Engineer: How does an antibody grip a surface crowded with acidic side chains, with basic, polar and hydrophobic groups mixed in? That is the problem at this site on a Bacillus FtsK gamma domain-containing protein.

The target sequence is: MKKSLTYEEVRDWVMSNPFGDRTMSPIAIKYRYMISYMDAAKFLERLEQDGIVSQWDEVVGSPRTILKTSQSSGNV

The starting Fv is: VH: QVQLQQPGAELVKPGASVKVSCKASGYTFTDLTVYWVKQRPGQGLEWIGRISADTGRTNYNQKFKGKATLTVDKSSSTAYMQLSSLTSEDSAVYYCAIRDLRPLSSSSYWGQGTSVTVSS VL: DIVMTQSQKFMSTSVGDRVSVTCKASQNIGNDVAWYQQKPGQSPKALIYSASTRASGVPDRFTGSGSGTDFTLTISNVQSEDLAEYFCQQKLRYPSTFGAGTKLELK

Analyst: Covering a carboxylate strips away its water, a cost usually repaid with hydrogen bonds or opposite charges. All structures and outcomes here are computational predictions, with no measurements behind them. Numbering is sequential along each chain, with no antibody scheme applied. Binder residues carry VH or VL, and all others belong to the target.

Engineer: With the starting design as the incumbent, what do VH N59S, VL L92W and VL Y94E do together?

Analyst: Predicted affinity falls sharply. In the incumbent, VH Asn59 hydrogen-bonds to the Gln49 backbone, VL Leu92 rests against Thr65 and Leu67, and VL Tyr94 hydrogen-bonds to Glu48. The candidate cannot be placed reliably, so its contacts are unknown. Repulsion between the new glutamate and Glu48 is plausible, though any of the replacements could contribute.

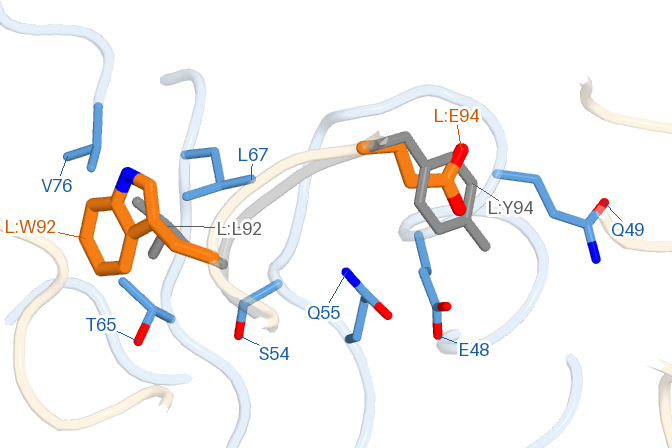
VL L92W and VL Y94E are overlaid on the earlier pose near Glu48, Thr65 and Leu67, with old side chains gray, new ones orange and target residues blue. Here and below, any dashes link polar atoms that lie close in one sampled model; the discussion ignores those that don't recur across predictions.

Engineer: What about VL Y49D with VL S96A?

Analyst: The pair is predicted to be strongly deleterious. Framework residue VL Tyr49 lies along Asp57, Glu58 and Val59 and hydrogen-bonds to Glu58, while VL Ser96 only grazes Gln55. No dependable complex emerges, but a carboxylate seems a poor substitute for a ring facing this acidic loop.

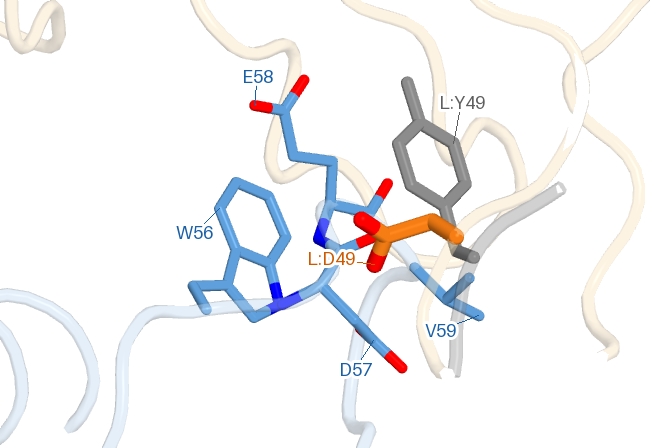
VL Y49D is overlaid on the earlier pose beside Asp57, Glu58 and Val59.

Engineer: And VL K91G with VL R93H, both in CDR-L3?

Analyst: Predicted affinity is much lower. VL Lys91 forms a salt bridge with Glu58 and hydrogen-bonds to the backbones of Gln55 and Trp56, whereas VL Arg93 hardly reaches the target. The new arrangement is uncertain, but glycine cannot supply that bridge and may also loosen the loop.

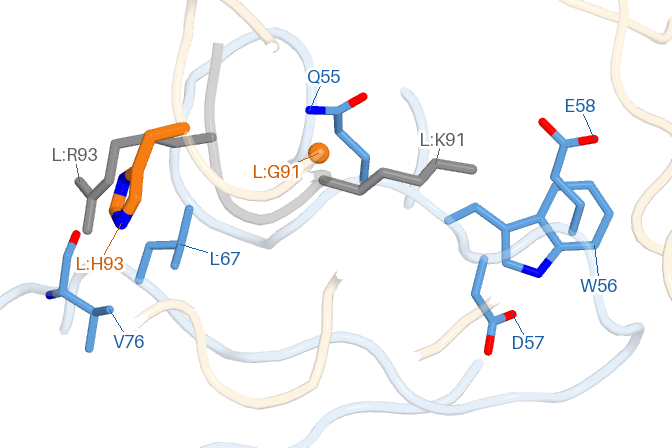
VL K91G and VL R93H are overlaid on the earlier pose near Gln55, Trp56 and Glu58.

Engineer: How does VH D31G with VL Y94F fare?

Analyst: The predicted effect is strongly negative, with no trustworthy placement. VH Asp31 contacts Met38 and pairs with Lys42, and VL Tyr94 hydrogen-bonds to Glu48. Glycine lacks the charge and phenylalanine the hydroxyl, so either loss could be responsible.

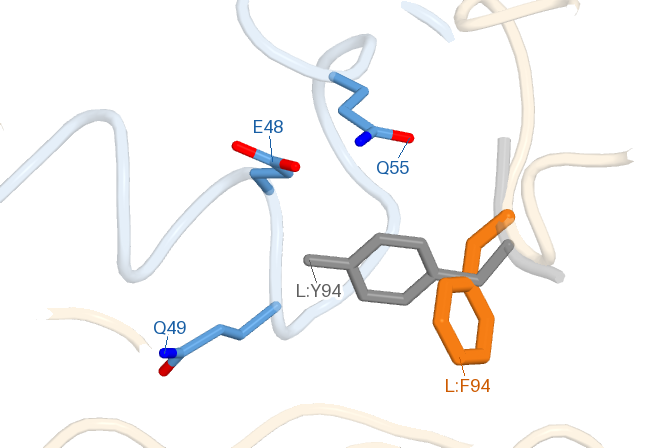
VL Y94F is shown with Glu48, Gln49 and Gln55.

Engineer: What happens with VH D54E and VL Y49F?

Analyst: This candidate is predicted to be neutral, so the incumbent stays. VH Glu54 preserves the salt bridge to Lys42. VL Phe49 loses the hydrogen bond to Glu58 but still covers Asp57 through Val59. Elsewhere, VL Thr53 gains contact with Val59 and VH Ser52 loses its bond to Gln49. The ring at VL position 49 appears to matter more than its hydroxyl.

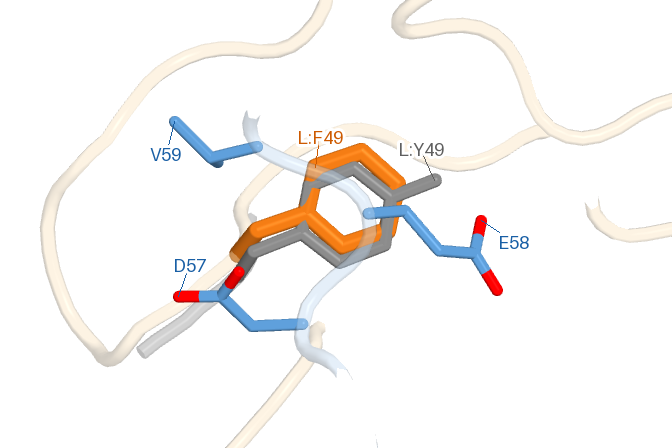
VL Y49F is shown with Asp57, Glu58 and Val59.

Engineer: What about VL D32L with VL K91H?

Analyst: Predicted affinity falls steeply, and the binding geometry is unresolved. Leucine cannot reproduce the hydrogen bond from VL Asp32 to Thr65. Histidine, shorter than lysine and mostly uncharged, probably replaces the bridge from VL Lys91 to Glu58 poorly.

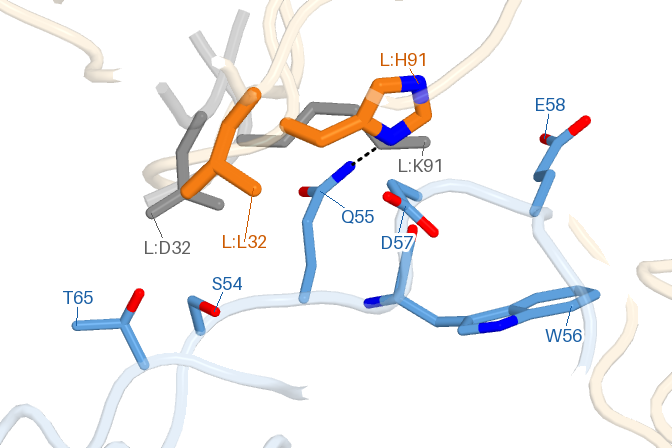
VL K91H and VL D32L are shown with Gln55, Glu58 and Thr65.

Engineer: And VL D32Q with VL L92R?

Analyst: Predicted affinity rises, making this the incumbent. In CDR-L1, VL Gln32 keeps the Thr65 hydrogen bond and also bonds to Ser54. VL Arg92 retains contact with Leu67 but leaves Thr65. VL Ser96 gains a bond to Gln55, while VL Lys91 loses its bond to the Trp56 backbone. Removing negative charge near an acidic surface may help, although neither replacement is tested alone.

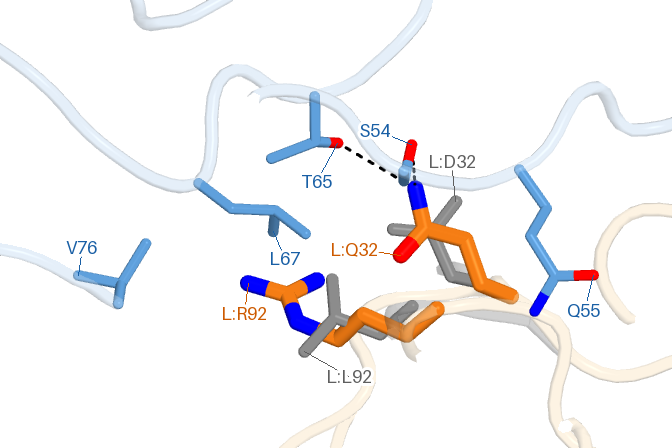
VL L92R and VL D32Q are shown with Ser54, Thr65 and Leu67.

Engineer: What does VH S108G do by itself?

Analyst: Predicted affinity is essentially unchanged, and the replacement is not kept. This CDR-H3 serine bonds to Glu58 through side chain and backbone, and glycine preserves the backbone bond. Bonds from VH Thr30 to Lys42 and VL Gln32 to Thr65 also disappear. The hydroxyl seems dispensable here.

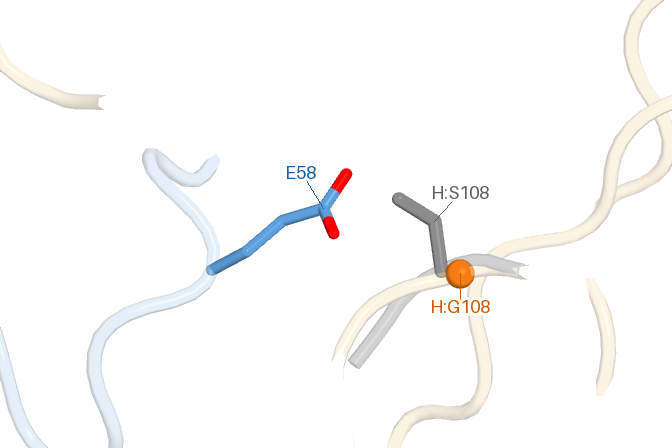
VH S108G is shown with Glu58.

Engineer: How about VH R50K, VH L101Y and VH R102K?

Analyst: Together they are predicted to be highly deleterious. VH Arg50 lies against Gln49, VH Leu101 sits among Met38, Glu45 and Trp56, and VH Arg102 only skims Met38 and Val60. Tyrosine might crowd the leucine's space, but without a credible model of the complex, the cause stays open.

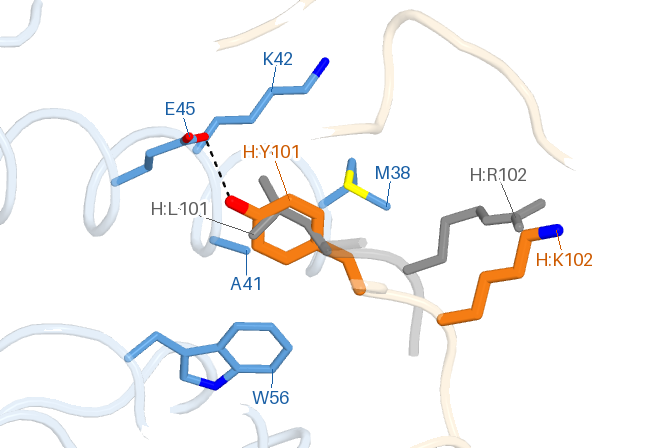
VH L101Y and VH R102K are shown with Met38, Glu45 and Trp56.

Engineer: What comes of VH S108H with VL Y94H?

Analyst: Predicted affinity is far lower, with no reliable structure. The original side chains bond to Glu58 and Glu48, respectively. Since glycine is tolerated at VH position 108, losing that hydroxyl is an unlikely cause. Added bulk there, or histidine's shorter reach toward Glu48 from VL position 94, fits better.

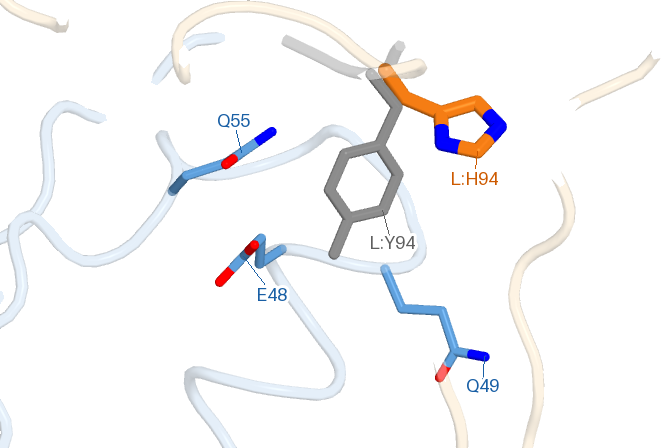
VL Y94H is shown with Glu48, Gln49 and Gln55.

Engineer: And VL Q32H alone?

Analyst: It is predicted to be beneficial and is carried forward. VL His32 keeps glutamine's hydrogen bonds to Ser54 and Thr65, and adds bonding and packing with Asp57. The VL Arg93 backbone gains a bond to Gln55, while VL Ser50 releases Asp57 and VH Thr30 releases Lys42. The gain belongs to this replacement, probably because imidazole combines a flat packing face with hydrogen-bonding nitrogens.

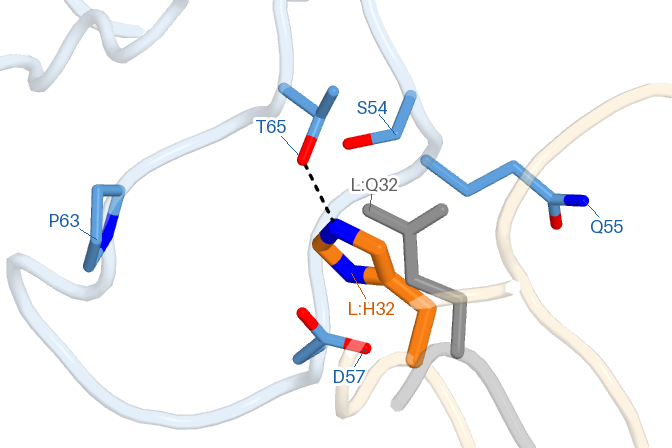
VL Q32H is shown with Ser54, Asp57 and Thr65.

Engineer: What about VL R92L with VL S96T?

Analyst: The predicted effect is positive, and both join the incumbent. Restoring VL Leu92 gives up arginine's hydrogen bond to the Val76 backbone but recovers contact with Thr65 alongside Leu67. VL Thr96 merely brushes Gln55, to which serine bonds. Nonpolar packing may suit the Leu67 patch, but the contacts do not explain what threonine contributes.

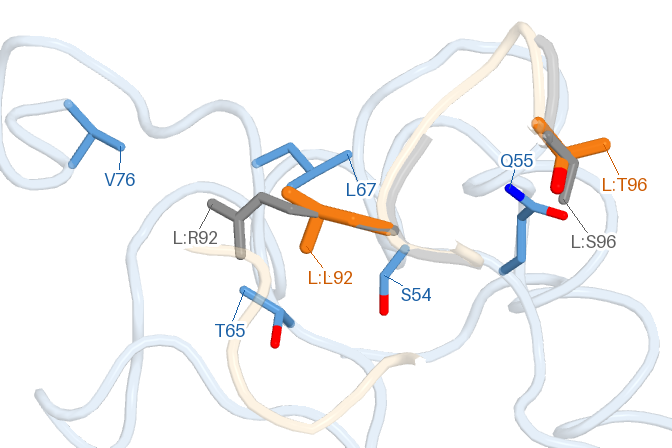
VL R92L and VL S96T are shown with Gln55, Thr65, Leu67 and Val76.

Engineer: How does VH R99E with VL H32R compare?

Analyst: Predicted affinity falls a long way, and the candidate has no convincing placement. VH Arg99 forms salt bridges with Glu45 and Glu48, so glutamate there would probably be repelled. Arginine may also disturb the fit that VL His32 has with Ser54, Asp57 and Thr65.

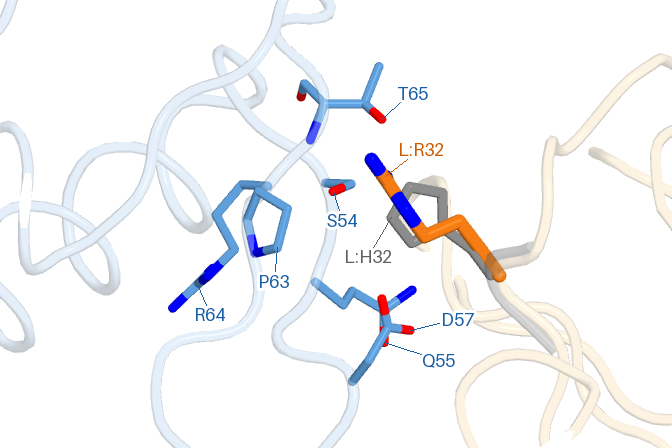
VL H32R is overlaid on the earlier pose near Ser54, Asp57 and Thr65.

Engineer: What do VH R102E, VH S107K and VL L92F do?

Analyst: Predicted affinity is higher, and this candidate becomes the incumbent. Where VH Arg102 scarcely meets Met38, VH Glu102 hydrogen-bonds to Tyr37, Trp56 and the Gly61 backbone and nestles against Val60. VL Phe92 extends leucine's contacts to Val76, while VH Lys107, like serine, only grazes Glu58. VH Leu101 gains contact with Lys42 and VH Ser108 a bond to Glu58, as VH Asp31 leaves Met38 and VH Thr33 loses its Glu45 bond. Local donors apparently accommodate a carboxylate even on this acidic target, though no single replacement can take the credit.

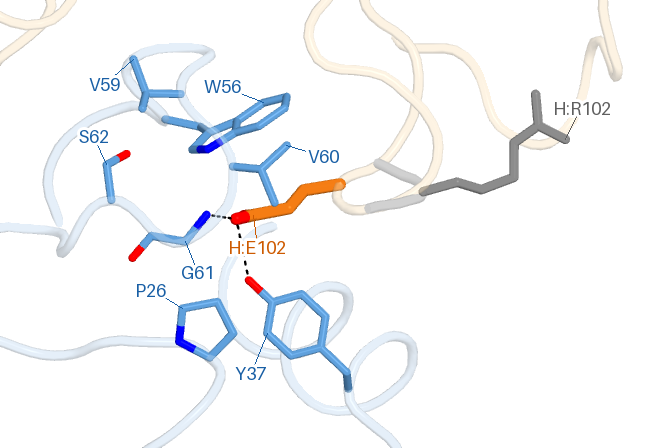
VH R102E is shown with Tyr37, Trp56, Val60 and Gly61.

Engineer: And VH Y35L, VL Y49I and VL F92N?

Analyst: The predicted effect is large and negative. VH Leu35 loses tyrosine's marginal contact with Glu48, and VL Ile49 meets Val59 where tyrosine covers Glu58. VL Asn92 makes only glancing contact with the patch phenylalanine occupies. VL Arg93 also loses its bond to the Val76 backbone, although VL Ser50 regains Asp57. Poorer packing after removing the rings is a reasonable inference.

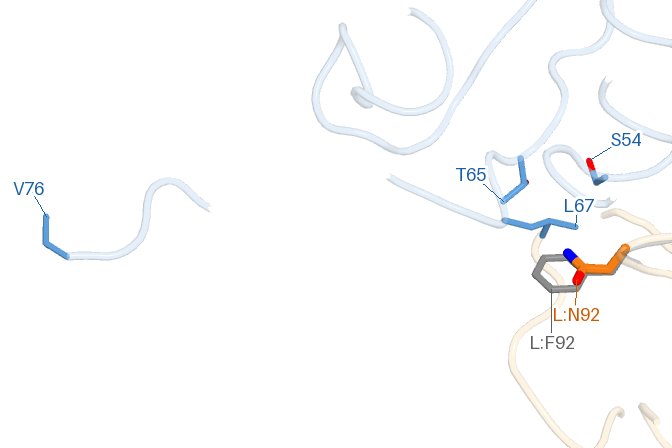
VL F92N is shown with Thr65, Leu67 and Val76.

Engineer: What about VH R99I with VL H32R?

Analyst: This pair is predicted to be strongly deleterious. VH Ile99 still contacts Trp56 and Glu58 but forfeits the bridges to Glu45 and Glu48, and VH Arg57 loses its bonds to Gln49 and Asp50. VL Arg32 exchanges the Thr65 bond for backbone bonds to Gln55 and Pro63 and a salt bridge with Asp57. Other links appear, including VH Arg50 to Glu45 and VH Asp31 to Lys42, yet apparently do not compensate. Losing VH Arg99 is the likelier cause, but both candidates that replace it also carry VL H32R.

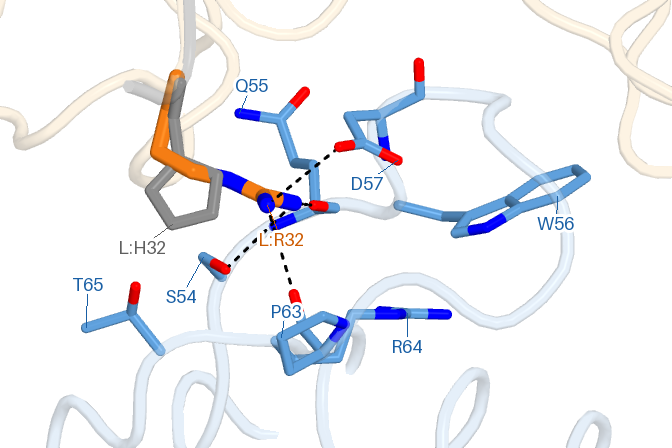
VL H32R is shown with Ser54, Gln55, Asp57 and Pro63.

Engineer: Which design is best overall?

Analyst: The incumbent carrying VH R102E, VH S107K, VL D32H, VL L92F and VL S96T, whose predicted affinity is far higher than the starting design's. Its interface is modelled with confidence.

Its sequence is: VH: QVQLQQPGAELVKPGASVKVSCKASGYTFTDLTVYWVKQRPGQGLEWIGRISADTGRTNYNQKFKGKATLTVDKSSSTAYMQLSSLTSEDSAVYYCAIRDLEPLSSKSYWGQGTSVTVSS VL: DIVMTQSQKFMSTSVGDRVSVTCKASQNIGNHVAWYQQKPGQSPKALIYSASTRASGVPDRFTGSGSGTDFTLTISNVQSEDLAEYFCQQKFRYPTTFGAGTKLELK

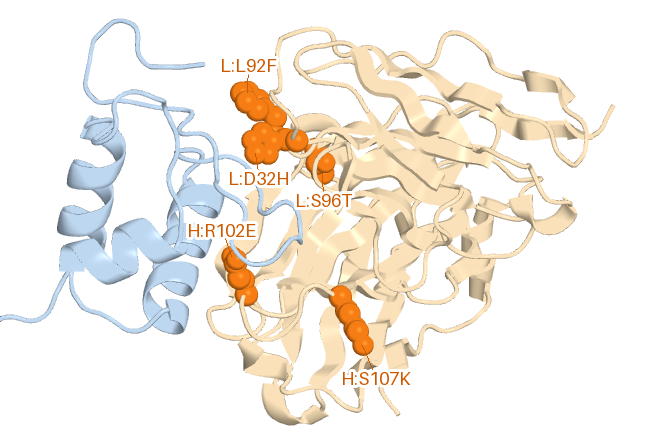
The whole final complex shows the target in pale blue and the binder in pale orange, with side chains that differ from the start as orange spheres.

Engineer: So what does this target want from a binder?

Analyst: The predictions favor positive charges facing particular carboxylates, with VH Arg99 at Glu45 and Glu48 and VL Lys91 at Glu58, plus the VL Tyr94 hydroxyl at Glu48. CDR-H2 adds polar contacts around Gln49 and Asp50. They favor histidine at VL position 32 for Ser54, Asp57 and Thr65, an aromatic ring at VL position 49, and a hydrophobic side chain at VL position 92. Leucine suits VH position 101 beside Met38, and glutamate suits VH position 102 beside the donors of Tyr37 and Trp56.

They disfavor candidates that aim acids at target carboxylates, strip the charge from VH Arg99 or VL Lys91, or trade packing rings for small polar groups. The preference for VL His32 over glutamine has the most direct support, while the others rest on modelled contacts and replacements made in combination.